The target was the DUF2283 domain-containing protein from the Terrabacteria group.

Target sequence: MRVTYDPEADAAYVYLTDRDLQPGRDTVPCSDPDGATGDVFADWKDGKLVGSEVLDAKRLLPNDLLAGAG

Starting nanobody (VHH) sequence, with each chain numbered sequentially: EVQLVESGGGLVQPGGSLRLSCAASGFTISDYGMSWVRQAPGKGLEWIGTIRYSGFTAYNPSLKSLVTISRDNSKNTLYLQMNSLRAEDTATYYCAAGGDGQPIFAIDGMDYWGQGTTVTVSS

Here is the predicted structure of the unmutated complex.
């Protein structure tokens, strides 16, 4: 699993590609089930979903995903 | 030549507010991600938040209730508004440009850094 986690920022990145990220990504907020935004974002490049930015990651990501993060 | 110059730091009492400025030259700030990062004495760098070229902002979850990032594209200037300041917010505050090829919170990918402006929160 390609997930990176920064414990100082409590932020994670979930990669949907094996390639390094490229500049010029379209970062689009995702609403949570209550309609709040600001913590989960989808990254698109050239019309493809390449990853997700997840802030407040200890609250929002499953523990087993974070345990395997790099 | 790209240059980032922070200003507006100083001594402020706990509970106070302060707005920092980062004047940019040599590039247009609306074309890049712009970030604020701070370093408390004896500590590592801590990402505060980023405004992307689209105007979308994201913040460190531990700080997001205290800070607001904005920019004035006509002045090519980035701002950090800080409220309800505490002693632990004492730090050198840096603006940084770039990092657009990295996750938004990844500070080691920033291309340009300012010299920093020091904020001291003390009675």

All structures and binding outcomes described here were computed, not measured.

The Y59L/G101Y variant was predicted to bind about as tightly as the starting design, which remained the running best. In the binder's CDR2, position 59 only grazed target Leu55, whether it held tyrosine or leucine. In CDR3, Gly101 had lain at the edge of the target loop bearing Leu21, Gln22, Pro23 and Arg25, and the new tyrosine rested against Pro23. Aromatic rings often pair well with proline, but the added contact brought no net benefit in this combination.

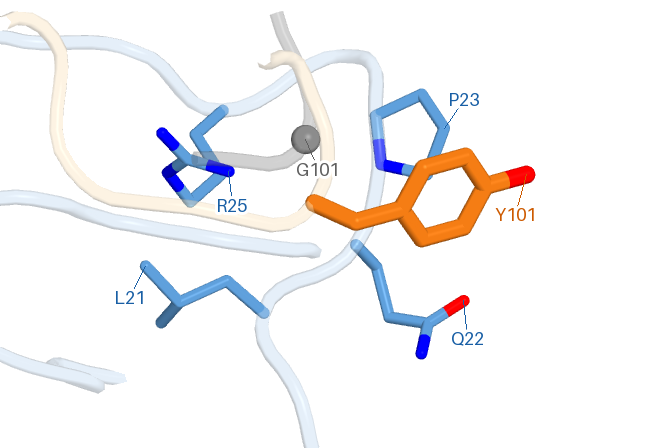
G101Y is shown beside target Leu21, Gln22, Pro23 and Arg25, with the old side chain in gray, the new one in orange and the target residues in blue. These views use one predicted model apiece and draw its polar contacts as dashes; the text goes by what most predictions agree on, which may be fewer bonds.

Predicted affinity after P103W was reduced, and the change was dropped. Pro103 in the binder's CDR3 had nestled against target Tyr13 and Leu21, whereas the tryptophan variant could not be placed on the target reliably. A large indole may not fit where the compact proline ring sat, although there were no trustworthy new contacts to check that against.

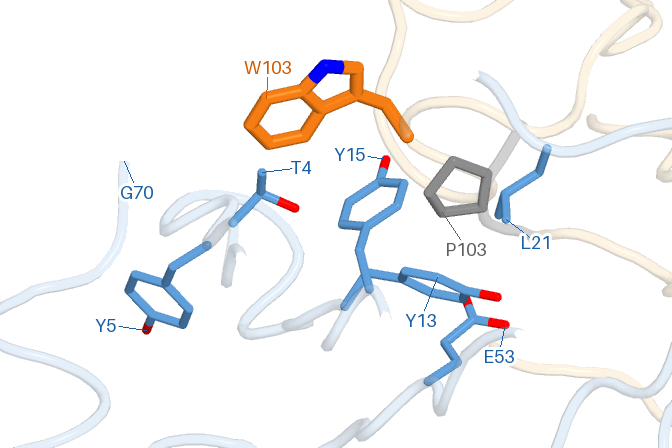
P103W is shown with nearby target residues, including Tyr13, Tyr15, Leu21 and Glu53.

The F56Q variant brought neither gain nor loss in predicted binding and was not carried forward. Phe56 in the binder's CDR2 had lain against target Thr27 and Phe41, and glutamine kept only the contact with Phe41. Nearby, binder Arg52 exchanged its hydrogen bond to Thr27 for simple packing and no longer sat close to the like charge of target Arg25, while binder Pro61 lost its contact with target Leu55. Relief of repulsion may have offset the losses, or the aromatic ring may simply have mattered little.

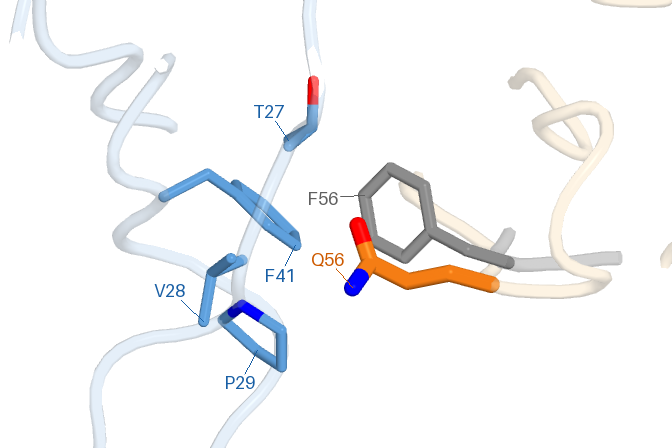
F56Q is shown with target Thr27, Val28, Pro29 and Phe41.

The P103V/I104E variant was expected to bind less tightly than the running best and was set aside. Before these CDR3 changes, Pro103 had met target Tyr13 and Leu21, while Ile104 had leaned on target Glu53 and hydrogen-bonded to it through the binder's backbone. No dependable bound arrangement emerged afterward. A glutamate beside Glu53 could have been repelled, and losing proline could have loosened the loop, but the effects could not be separated.

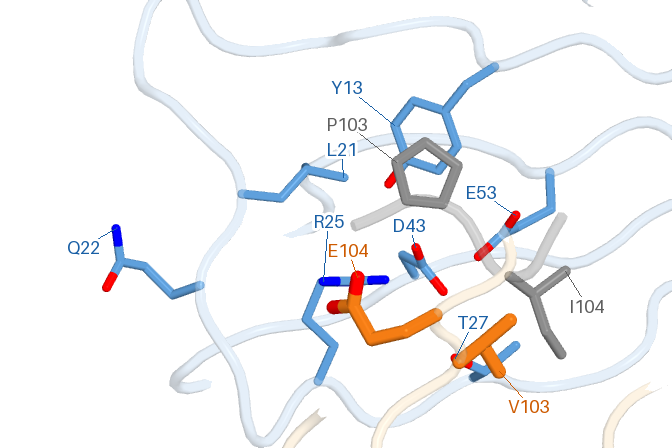
P103V/I104E is laid onto the earlier design's pose, among target residues including Tyr13, Leu21, Thr27 and Glu53.

Computed affinity after F56W/D100R fell, so the starting design again stayed in place. Binder Phe56 had contacted target Thr27 and Phe41, and Asp100 in CDR3 had rested on target Pro23 while its backbone hydrogen-bonded to target Arg25. The variant's position on the target was too uncertain to read contacts from. Swapping a negative charge for a positive one near Arg25 was a plausible liability, though the bulkier ring at position 56 could also have contributed.

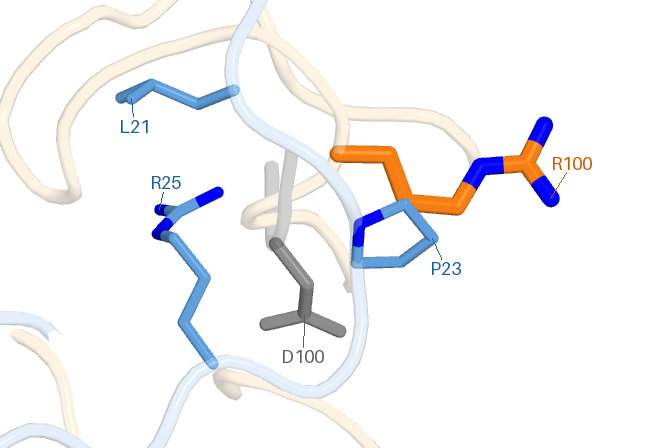
D100R is shown with target Leu21, Pro23 and Arg25.

The R52L/F105S variant was a keeper, predicted to bind far better, and it became the running best. In the binder's CDR2, Arg52 had hydrogen-bonded to target Thr27 but held a positive charge close to target Arg25. Leucine packed against Thr27 with no such charge. In CDR3, Phe105 had pressed against target Asp6, Ala11, Ala12 and Tyr13, whereas serine hydrogen-bonded to target Glu53 through both its backbone and its hydroxyl.

Neighboring binder residues adjusted too: Ile104 gained contact with target Thr27 and Phe41, and Phe56 moved from those residues to target Pro29. Less repulsion, a good partner for the Glu53 carboxylate and a better-seated CDR3 could all have helped, but the changes arrived together and neither could be credited alone.

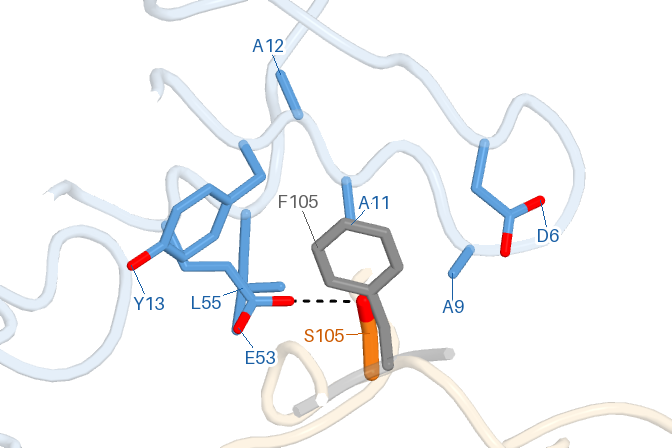
F105S is shown with target residues including Asp6, Ala11, Tyr13 and Glu53.

Taken alone, S105R was predicted to make binding far weaker than in the new running best, and serine was retained. The binder's arginine lay against target Asp6 and Ala11 and formed a salt bridge with Asp6. The backbone hydrogen bond to target Glu53 survived, but the side-chain bond was lost. This suggested that a small hydroxyl suited the site much better than a long charged side chain, even one that found an opposite charge.

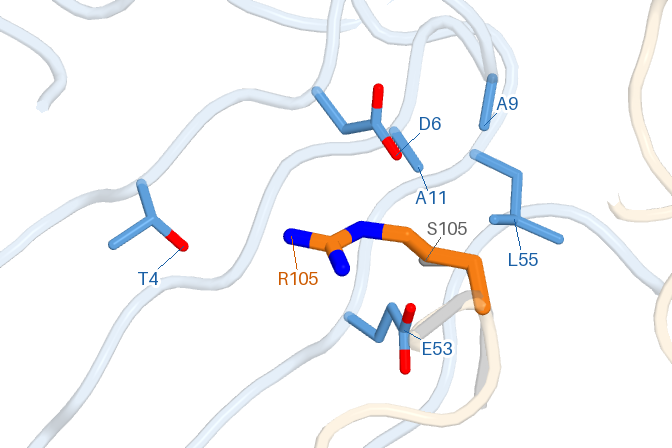
S105R is shown with target residues including Asp6, Ala11, Glu53 and Leu55.

Modelled affinity after G33W improved, and the change joined R52L/F105S in the running best. Gly33 in the binder's CDR1 had made no consistent contact with the target, and tryptophan only brushed target Arg25 and Thr27. The clearer difference was at binder Phe56, which gained contacts with target Thr37, Gly38 and Phe41. The indole may therefore have worked indirectly, by filling space and shifting how CDR2 met the target.

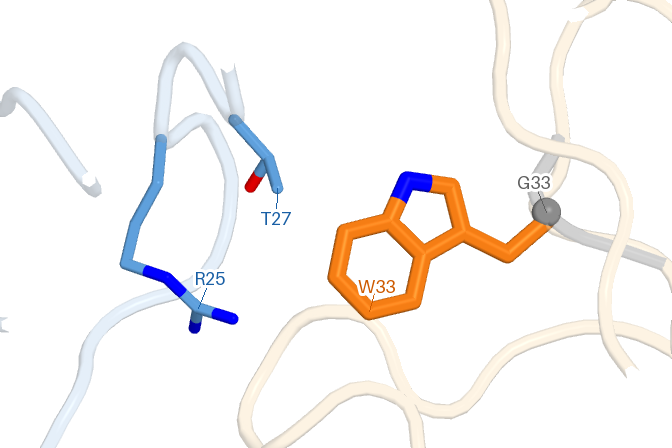
G33W is shown with target Arg25 and Thr27.

The S105R variant, made this time with Trp33 present, was one to drop, with worse predicted binding. The binder's arginine lay along target Asp6, Ala9 and Ala11, now without a salt bridge, and again kept only the backbone hydrogen bond to target Glu53. A loss in both backgrounds strengthened the inference that serine's small size, its hydroxyl bond, or both were valuable.

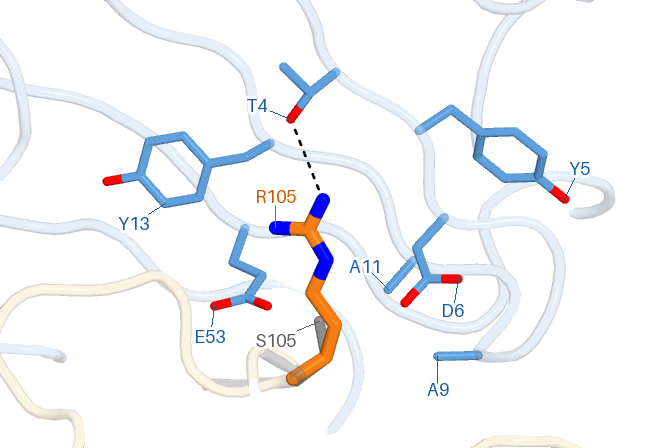
S105R is shown with target residues including Asp6, Ala9, Ala11 and Glu53.

The Y59S/P103K variant was expected to hold the target less tightly than the running best and was discarded. Binder position 59 still only skimmed target Leu55. Lys103 preserved proline's contacts with target Tyr13 and Leu21 and added a hydrogen bond to target Thr4, while binder Trp33 and Leu52 settled against target Thr27 and Phe41, respectively. These added contacts did not explain the decline. Losing proline's rigidity or placing a charge against nonpolar groups might have been costly, though an effect of Y59S could not be excluded.

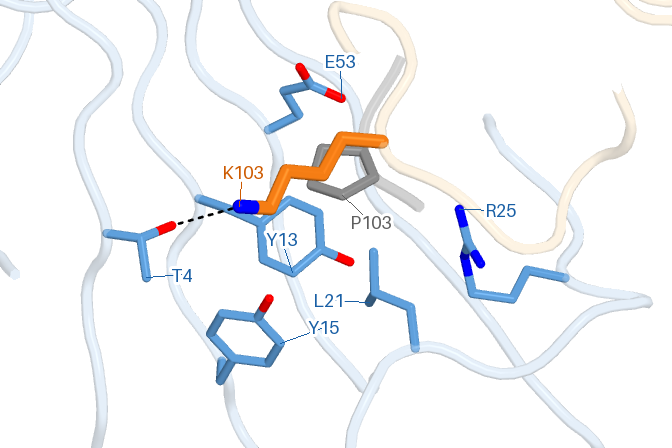
P103K is shown with target residues including Thr4, Tyr13 and Leu21.

Predicted affinity after F56S was essentially unchanged, and the running best kept its phenylalanine. That ring had touched target Pro29, Thr37, Gly38 and Phe41. Serine reached only Pro29, while binder Leu52 picked up contact with Phe41. As with the earlier glutamine, a polar replacement was tolerated, suggesting that the ring contributed less than its broad footprint implied or that its neighbors could compensate.

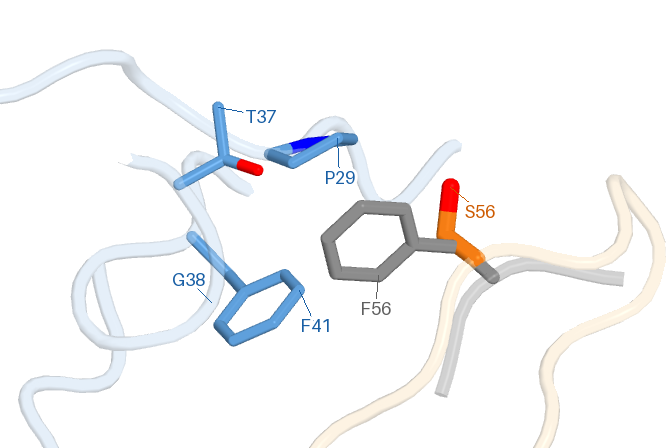
F56S is shown with target Pro29, Thr37, Gly38 and Phe41.

On its own, G101R was predicted to weaken binding relative to the running best, and it was not kept. The binder's glycine had made glancing contact with target Leu21, Gln22, Pro23 and Arg25, and arginine likewise only skirted Leu21, Pro23 and Arg25. The contacts offered little explanation, although bringing a positive charge near Arg25 without gaining a firm interaction may have been unfavorable.

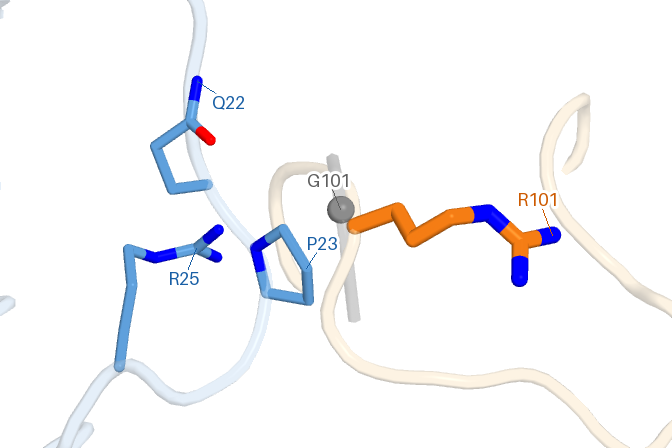
G101R is shown with target Gln22, Pro23 and Arg25.

The P103G variant was dropped, as its computed binding was worse. Without the proline ring, the binder lost its snug contact with target Tyr13 and Leu21 at this position, leaving only faint contact with target Leu21, Arg25 and Glu53. Binder Pro61 also came away from target Leu55. Every variant that replaced Pro103, whether with a large or a small residue, had fared worse, which was consistent with proline supplying both a compact nonpolar surface and a constrained backbone.

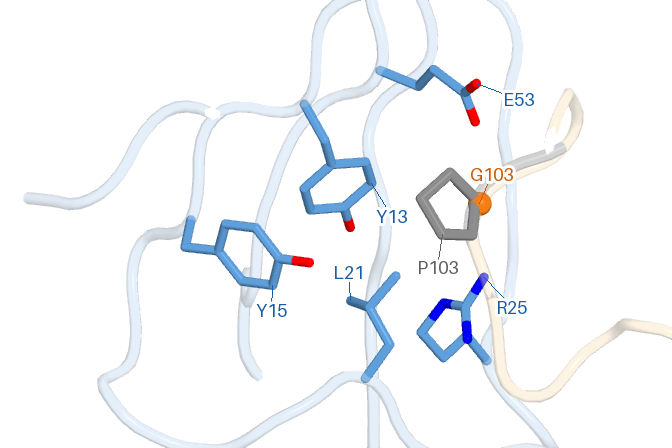
P103G is shown with target Tyr13, Tyr15, Leu21, Arg25 and Glu53.

Expected affinity after Y59I/G101I was reduced, and neither change was carried forward. Binder Ile59 remained at the fringe of target Leu55, as tyrosine had been. Ile101 made firmer contact with target Pro23 than glycine had, and binder Leu52 gained contact with target Phe41, so lost packing did not account for the result. A beta-branched residue might have strained CDR3, or Tyr59 might have supported the nanobody in a way that isoleucine could not.

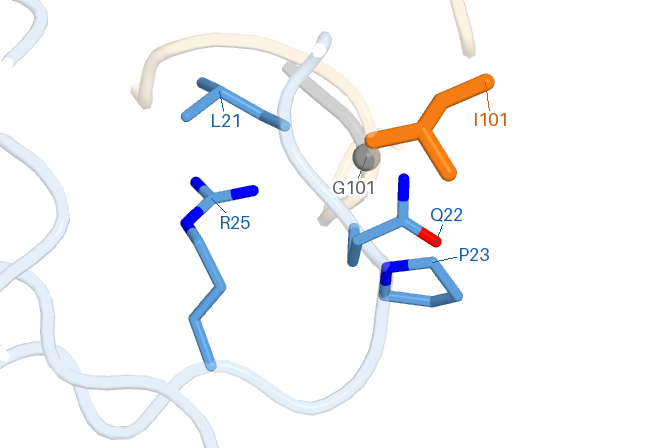
G101I is shown with target Leu21, Gln22, Pro23 and Arg25.

The Y53T variant was a keeper, with better predicted binding, and became the running best. Tyr53 in the binder's CDR2 had hydrogen-bonded to the backbone of target Arg25 in the starting design, but by this stage it had no persistent target contact, and threonine made none either. The contacts therefore left the gain unexplained. An indirect effect on the shape of CDR2 was one possibility.

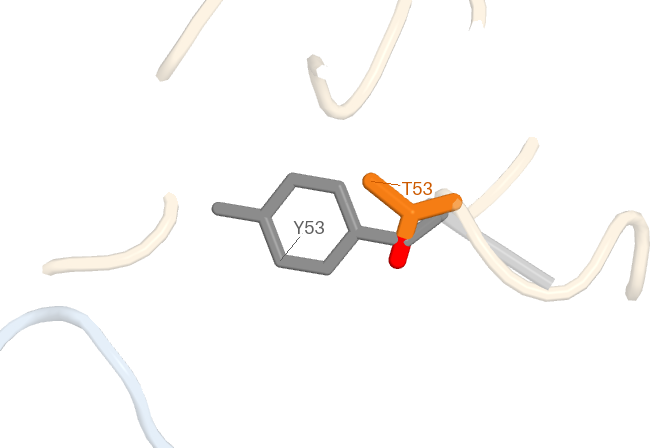
Y53T is shown with no target residue close enough to be drawn.

The G101W/I104V variant was modelled as binding less tightly than the running best and was set aside. Binder Trp101 rested on target Pro23, which glycine had only grazed. Val104 kept the backbone hydrogen bond to target Glu53 but lost isoleucine's packing against target Thr27, Phe41 and Glu53. Valine is shorter by one carbon and may have been unable to fill that space, although the tryptophan could have shared responsibility.

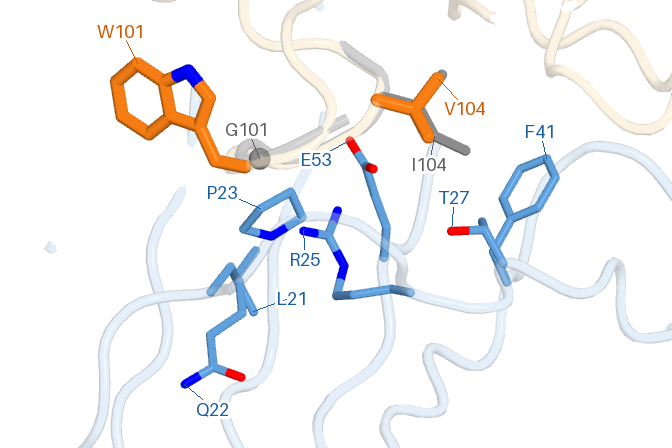
G101W/I104V is shown with target residues including Pro23, Thr27, Phe41 and Glu53.

The best design overall carried G33W/R52L/Y53T/F105S. It was predicted to bind far better than the starting design, and its interface was modelled with confidence.

Final nanobody sequence: EVQLVESGGGLVQPGGSLRLSCAASGFTISDYWMSWVRQAPGKGLEWIGTILTSGFTAYNPSLKSLVTISRDNSKNTLYLQMNSLRAEDTATYYCAAGGDGQPISAIDGMDYWGQGTTVTVSS

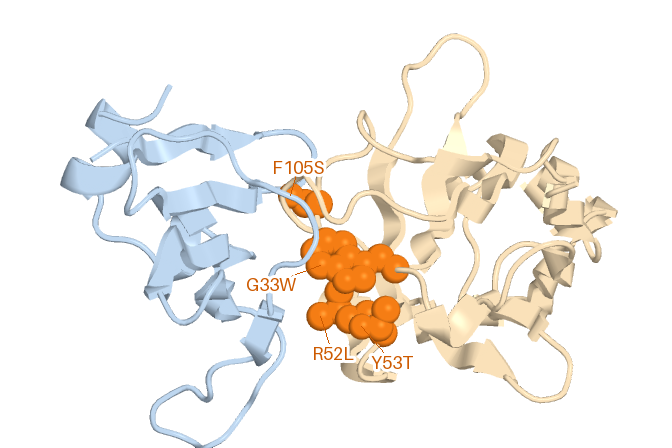
The whole final complex is shown with the target in pale blue, the binder in pale orange and the side chains that differ from the start as orange spheres.

The predictions favored a binder whose CDR3 combined close packing with backbone hydrogen bonds. Binder Asp100 lay on target Pro23 and bonded to the backbone of target Gly24, while the backbones of Asp100 and Gln102 bonded to target Arg25. Further along the loop, the preferred residues were proline at 103 against target Tyr13 and Leu21, a hydrophobic isoleucine at 104 reaching target Thr27 and Phe41, and a small serine at 105 offering its hydroxyl to target Glu53. Glycine was the safest choice at 101, although tyrosine was tolerated alongside Y59L in the starting design.

Outside CDR3, the favored binder had an uncharged leucine at 52 against target Thr27, tryptophan at 33 and threonine at 53, with the last two apparently acting mostly indirectly. Position 56 accepted aromatic or polar side chains. Binder Trp47 and Pro61 on target Leu55, binder Ala58 on target Phe41, and the salt bridge from binder Lys64 to target Asp39 rounded out the interface, but those binder residues were never varied. The predictions argued against arginine at 101 or 105 and against replacing Pro103 and, less directly, against shortening or charging position 104 or placing positive charge near target Arg25.